The starting design was a 63-residue helical minibinder set against a single-stranded DNA-binding protein from Alphaproteobacteria.

Target: MIDNATFQIIGRIGNINTSDKVTRISLATDRPVKGEQDNWTTKTNWLSVTVFNEALRKRLKNSKVGKKGNKLIVQGSLQENNYEKNGETIYTTNLVAQDFDVIAFTSDSK

Starting design: MSLTELKQELLDLFQQADEDFYEEFKGPIRNVLEDEDGEDNEQMVRNWIQFVQAYIFYEKQQS

The two are predicted to dock like this:
């Protein structure tokens, strides 16, 4: 079976929140968008990546790795976890990390 | 959904999580719920809903 629903994100850590069971990484990616009168500006996409894997969570606890501003490449799976509330379907698509690497450290790190 | 409805949804989902999750994330989630001035507030709340739901689903599969 070769079923596959995966993602790759290259972005900067905005926030990282860690517990014993799960870590949340907020990643910022910038994209160009056309503004008023054909001016090009930048819009920041904020993406939430969920990490369950214990080895990855331990790496992210290292203050040089899980540091705001570091640029990460993250690979993982797209998981749809829709649920029902008051007869209405609430659609969610979760980004679950399978691996990551630091591809640029923030300039605050020396 | 309106921002108010999204914030209520996040709170409802958060209350469904176990006590350990609640104690670890109550600070960050409170910050998002109380933030009224951010340009990206709706997207930030949606991102937290996504995260909390992922955790709830994951935990149900472990039991």
């Amino acid at each position: 079976m070769i079923d596959n629903a995966t993602f790759q994100i290259i972005g900067r850590i905005g926030n990282i929140n860690t517990s014993d069971k799960v870590t949340r990484i907020s990643l910022a990616t910038d994209r160009p968008v056309k503004g008023e009168q054909d001016n090009w500006t930048t819009k920041t996409n904020w993406l939430s990546v969920t990490v369950f894997n214990e080895a990855l969570r331990k790496r992210l606890k290292n203050s040089k790795v899980g540091k705001k501003g570091n640029k990460l490449i993250v690979q993982g799976s797209l998981q749809e976890n829709n649920y029902e509330k008051n007869g209405e379907t609430i659609y969610t698509t979760n980004l679950v990390a399978q691996d990551f690497d630091v591809i640029a450290f923030t300039s605050d790190s020396k | 959904m309106s921002l108010t409805e999204l914030k209520q949804e996040l709170l409802d989902l958060f209350q469904q999580a176990d006590e350990d999750f609640y104690e670890e994330f109550k600070g960050p989630i409170r910050n998002v719920l109380e933030d009224e001035d951010g340009e990206d507030n709706e997207q930030m709340v949606r991102n937290w809903i996504q995260f909390v739901q992922a955790y709830i689903f994951y935990e149900k599969q472990q039991s």

The binder's helix 3 lay across the target's strands, helix 2 met the stretch from N17 to V22, and helix 1 reached the target's Y83 and K85. All structures and outcomes here came from computer prediction, not from measurement.

## Step 1: position 63

The first mutation was S to Q at position 63, the binder's last residue, which had no steady target contact. Relative to the starting design, the predicted interaction was neither stronger nor weaker. Glutamine found no partner either, and the mutation was dropped.

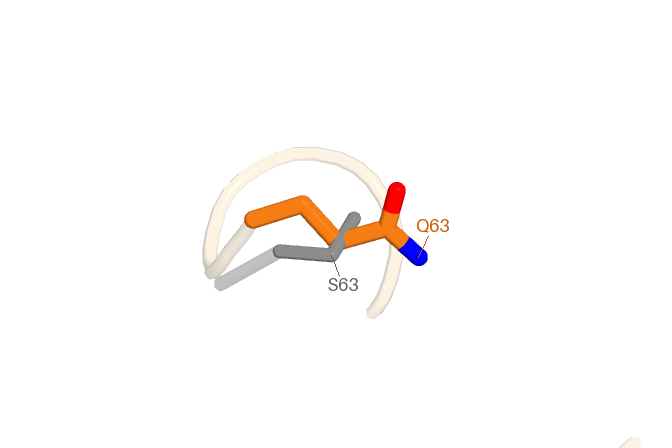
S to Q at position 63, with no target residue near enough to draw; close-ups show old side chains gray, new ones orange and target residues blue. Dashes in these pictures mark polar contacts in a single prediction; the description keeps to bonds found in a majority of the models.

## Step 2: position 55

Next came Y to E at position 55, where the helix 3 tyrosine rested against the target's K21 and V22. Predicted affinity was far lower, and the model could not place the binder with confidence. A charged glutamate is probably a poor substitute for a ring covering valine, even with a lysine nearby.

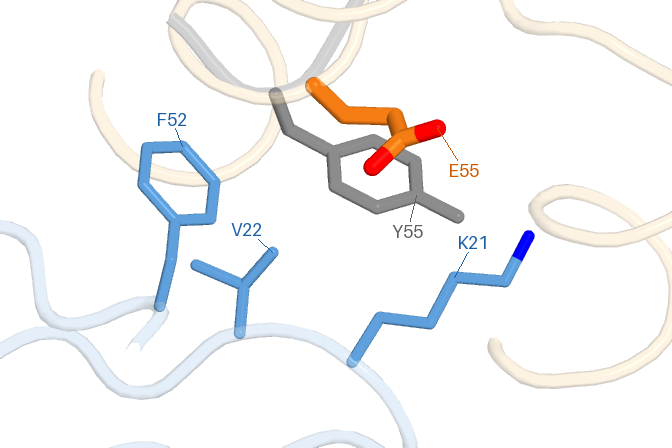
Y to E at position 55, with the target's K21, V22 and F52.

## Step 3: position 9

E to I at position 9 replaced a glutamate that lay against the target's Y83 and K85, hydrogen bonding to the first and forming a salt bridge with the second. The model estimated that binding barely changed. Isoleucine settled against the target's Y83 and I90, perhaps trading polar bonds for nonpolar contact of similar worth. It was not kept.

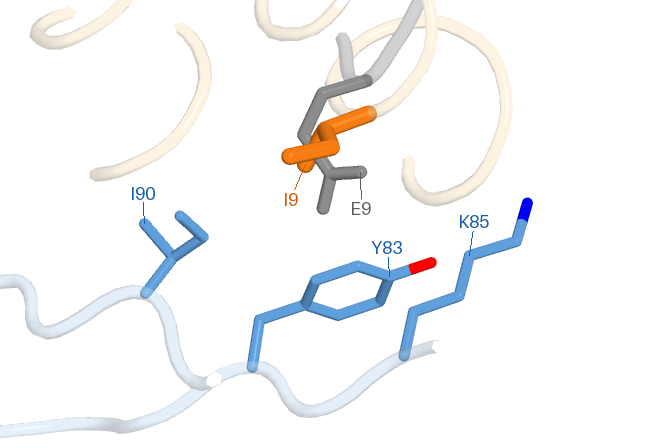
E to I at position 9, with the target's Y83, K85 and I90.

## Step 4: positions 18, 44 and 51

This step combined D to M at position 18, M to L at position 44 and F to W at position 51. On the target, D18 had paired with K21, M44 had touched W46, and F51 had nestled among V22, T23, R24 and T50. The variant was predicted to be a much weaker binder, with no reliable pose. Tryptophan may have been too bulky, but the mutations' effects could not be separated.

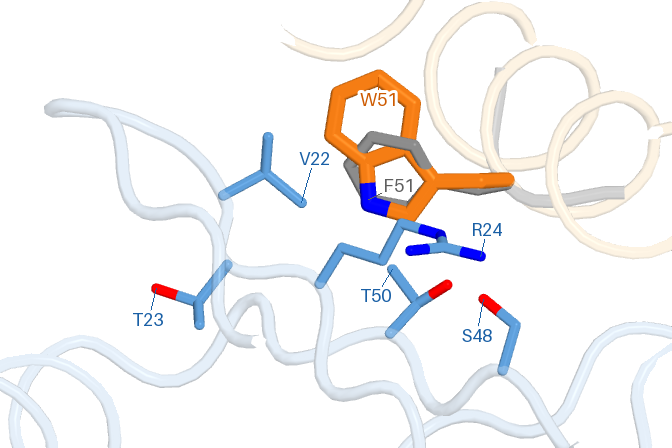
F to W at position 51, overlaid on the earlier pose, with the target's V22, T23, R24 and T50.

## Step 5: positions 35, 44 and 53

The mutations were D to E at position 35, M to K at position 44 and Q to V at position 53. D35 had no steady partner, M44 met the target's W46, and Q53 met its N81 and Y83. Computed affinity stayed about the same. Valine kept the glutamine's neighbors, E35 remained free, and K44 only grazed the target's R24, suggesting that the W46 contact was dispensable. The starting design remained the current lead.

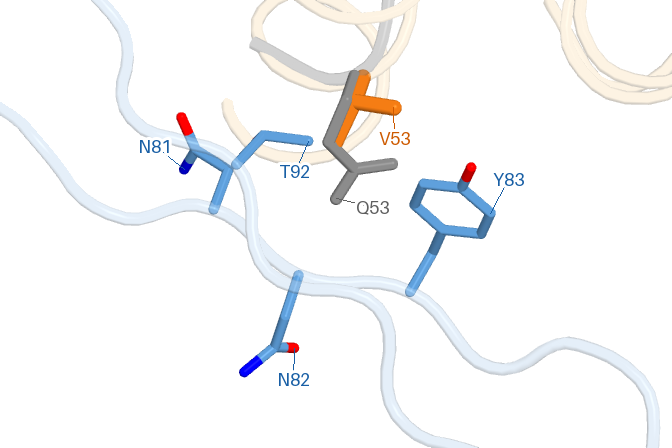
Q to V at position 53, with the target's N81, N82 and Y83.

## Step 6: position 25

F to N at position 25 changed a helix 2 ring that covered the target's N17, S19 and V22. The prediction was much looser binding, and no trustworthy pose emerged. Small, polar asparagine probably could not cover enough of this patch.

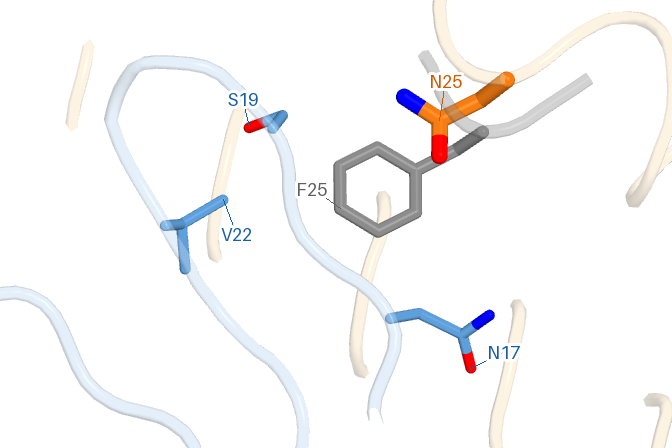
F to N at position 25, with the target's N17, S19 and V22.

## Step 7: position 54

A to M at position 54 lengthened a helix 3 side chain that touched only the target's N94. Relative to the current lead, the modelled interaction was stronger. Methionine reached the target's F52 and N81 as well, apparently filling space that alanine left empty. The binder's Q53 gained a backbone hydrogen bond to N81, although its D18 lost the salt bridge to K21. This variant became the current lead.

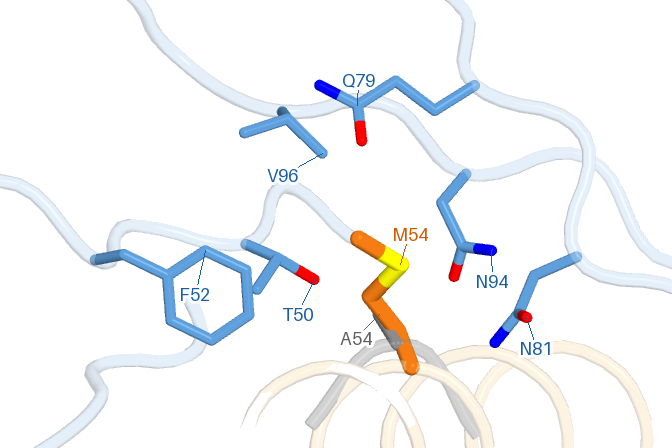
A to M at position 54, with the target's F52, N81, N94 and V96.

## Step 8: positions 24, 28 and 51

This step brought E to D at position 24, P to L at position 28 and F to M at position 51. E24 had touched the target's S19, P28 its N17, and F51 the patch around its V22 and R24. Predicted affinity was far lower, with no dependable pose. Losing the ring at 51 was a plausible cause, though not an isolated one.

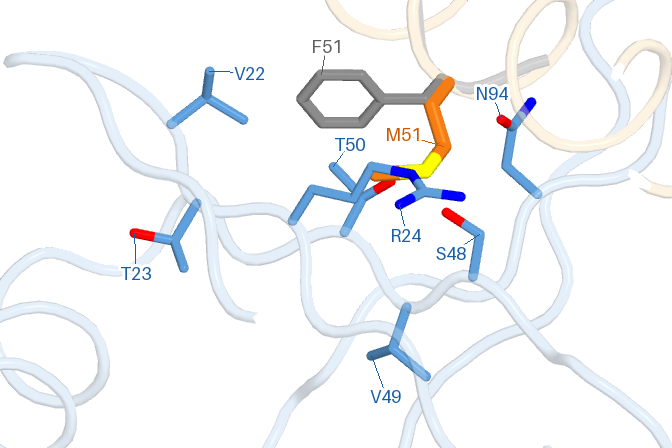
F to M at position 51, overlaid on the earlier pose, with the target's V22, T23, R24 and T50.

## Step 9: position 51

F to L at position 51 altered only the ring seated against the target's V22, T23, R24 and T50. The model estimated that binding was greatly diminished, and could not settle on a pose. Leucine is also hydrophobic, so the site seemed to need phenylalanine's size and flat shape.

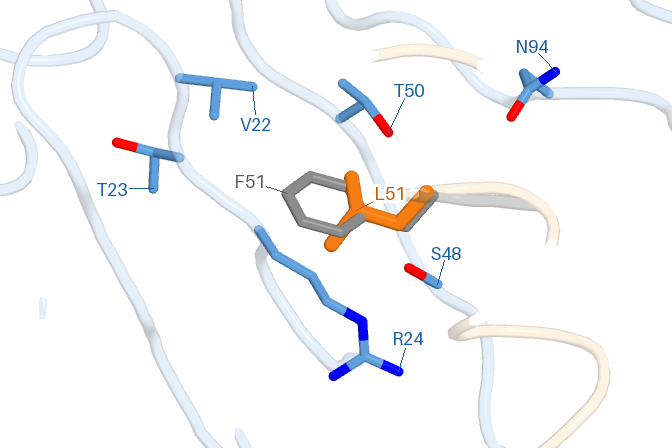
F to L at position 51, overlaid on the earlier pose, with the target's V22, T23, R24 and T50.

## Step 10: positions 25, 50 and 57

The mutations were F to M at position 25, Q to S at position 50 and F to H at position 57. On the target, F25 had covered N17 through S19 and V22, Q50 had touched T92 and hydrogen bonded to T93's backbone, and F57 had met N81. The variant was predicted to be a stronger binder and became the current lead.

M25 lay on the target's N17 and T18, S50 kept T92 and bonded through its backbone to N94, and H57 stayed on N81. No single mutation could take the credit, but position 25 apparently accepted a long nonpolar chain in place of a ring.

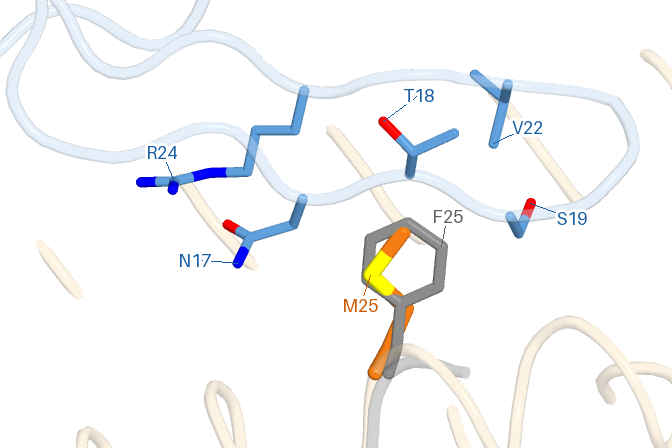
F to M at position 25, with the target's N17, T18, S19 and V22.

## Step 11: position 56

I to L at position 56 changed a helix 3 residue without lasting target contact. Computed affinity was essentially unchanged. Leucine also stayed clear of the target and was not carried forward.

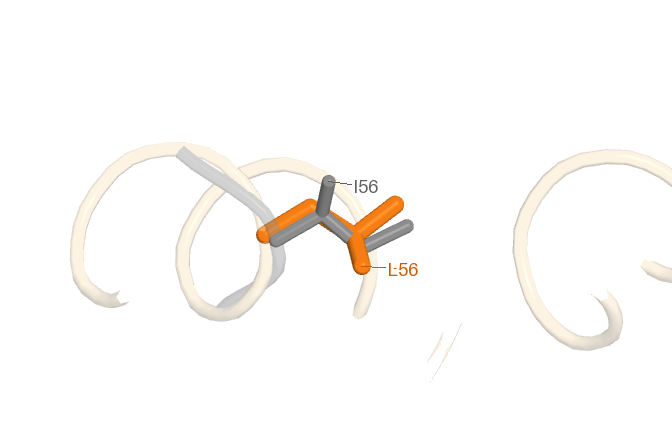
I to L at position 56, with no target residue near enough to draw.

## Step 12: positions 25, 50 and 54

M to F at position 25, S to Q at position 50 and M to A at position 54 restored starting residues. On the target, M25 had touched N17 and T18, S50 had met T92 and N94, and M54 had spanned F52, N81 and N94. The model showed much looser binding than for the current lead. Some early contacts returned, but alanine reached only N94. Losing methionine's reach probably contributed, in line with step 7.

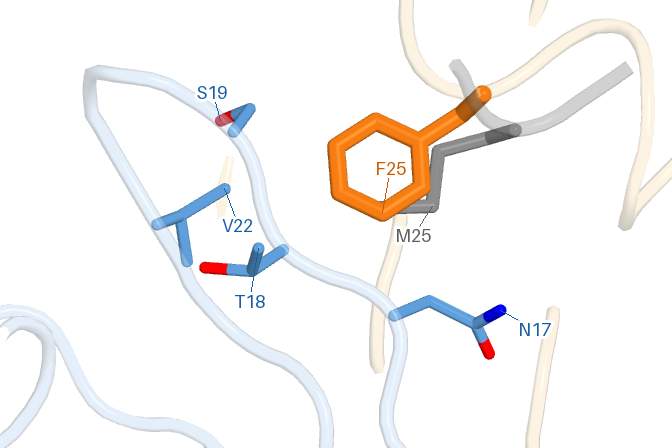
M to F at position 25, with the target's N17, T18, S19 and V22.

## Step 13: positions 13, 40 and 44

This step joined L to M at position 13, D to E at position 40 and M to L at position 44. On the target, L13 had touched Y83, D40 had formed a salt bridge with K43, and M44 had met W46. The predicted interaction was far weaker. M13 kept Y83, but E40 lost K43, L44 merely brushed R24, and the binder's D12 lost its bridge to K85. These peripheral losses may have added up, though they did not clearly explain so large a drop.

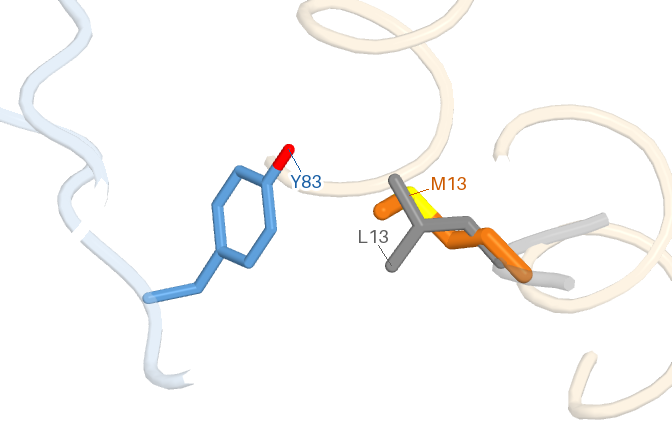
L to M at position 13, with the target's Y83.

## Step 14: positions 9, 24 and 53

The mutations were E to D at position 9, E to D at position 24 and Q to V at position 53. On the target, E9 had engaged Y83, K85 and I90, E24 had touched S19, and Q53 had met Y83 and bonded through its backbone to N81. Predicted affinity was higher, making this the current lead.

D9 kept the bonds to Y83 and K85, D24 added a hydrogen bond to S19, and V53 lay along N81, N82 and Y83. The binder's H57 also gained a hydrogen bond to the backbone of N82. Shorter side chains may have allowed a closer fit, but the gain could only be assigned to the group.

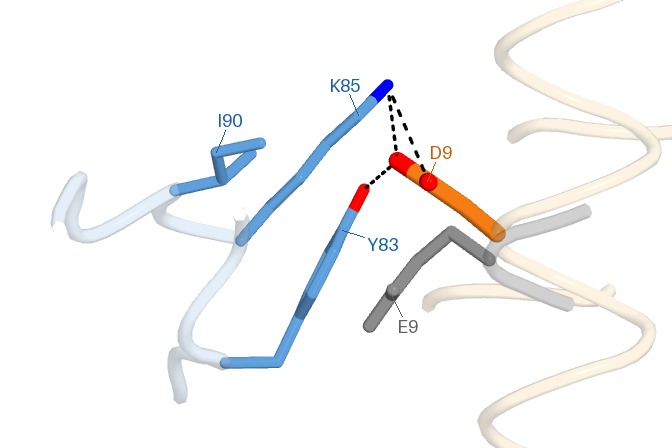
E to D at position 9, with the target's Y83, K85 and I90.

## Step 15: positions 28, 44 and 51

Next came P to Q at position 28, M to L at position 44 and F to S at position 51. P28 had touched the target's N17, M44 its W46, and F51 the patch around its V22 and R24. The model estimated a steep fall in binding. Q28 hydrogen bonded to N17 and S51 to R24 and S48, while L44 lost contact. The new bonds probably could not replace the buried ring.

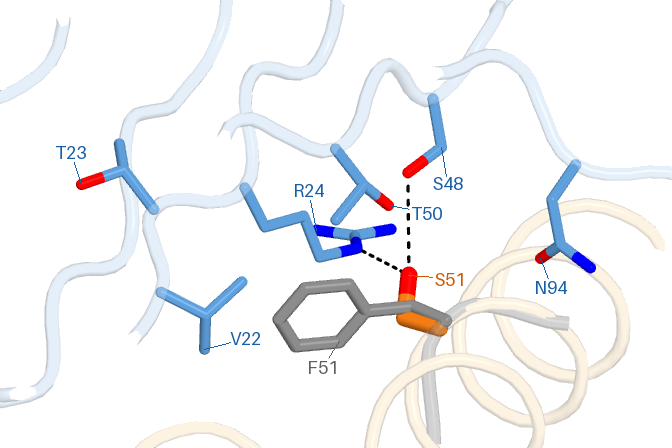
F to S at position 51, with the target's V22, R24, S48 and T50.

## Step 16: positions 44, 53 and 54

This step combined M to E at position 44, V to F at position 53 and M to Q at position 54. On the target, M44 had met W46, V53 had lined N81 through Y83, and M54 had touched F52, N94 and V96. The variant was predicted to be a much weaker binder. E44 only skimmed R24, F53 kept valine's neighbors, and Q54 hydrogen bonded to T50, Q79 and N94 but lost V96. The binder's H57 also let go of N81 and N82. Burying a polar group at 54, or crowding at 53, may have been responsible.

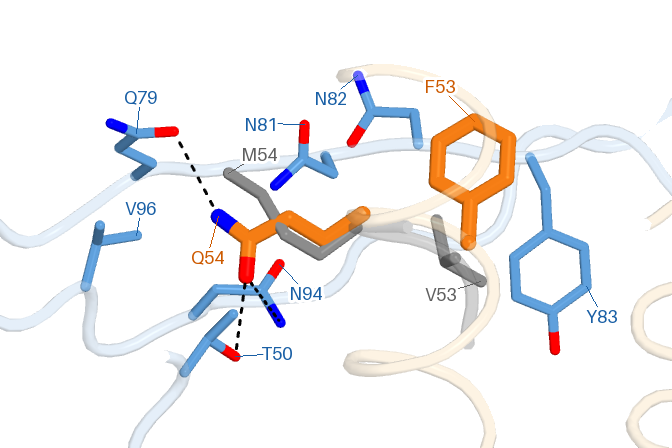
M to Q at position 54 and V to F at position 53, with the target's T50, Q79, N81, Y83 and N94.

## What this target wants

The best design came from step 14 and carried the mutations of steps 7, 10 and 14. It had a confidently modelled interface and far stronger predicted binding than the start.

Final design: MSLTELKQDLLDLFQQADEDFYEDMKGPIRNVLEDEDGEDNEQMVRNWISFVVMYIHYEKQQS

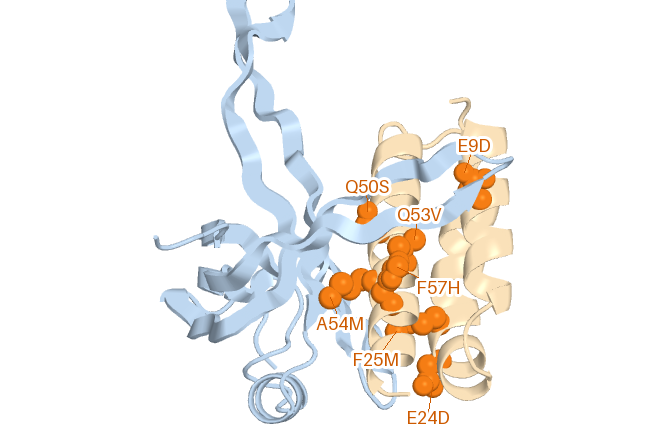
The final complex, with the target pale blue, the binder pale orange and side chains that differ from the start as orange spheres.

The predictions favored an interface built on the binder's helix 3: phenylalanine at 51 against the target's V22, T23, R24 and T50, methionine at 54 reaching its F52, N94 and V96, and tyrosine at 55 over its V22. On helix 2, they favored a sizable nonpolar residue at 25, by the target's N17 to S19.

The binder's D9, D24, S50, V53 and H57 were favored only as parts of groups. Position 9 also tolerated isoleucine, and the swaps at 56 and 63, away from the target, made little difference.

The predictions argued against replacing F51, putting glutamate at 55 or putting asparagine at 25. Variants that traded nonpolar packing for new hydrogen bonds at 51 or 54 also fared badly, though both carried other mutations.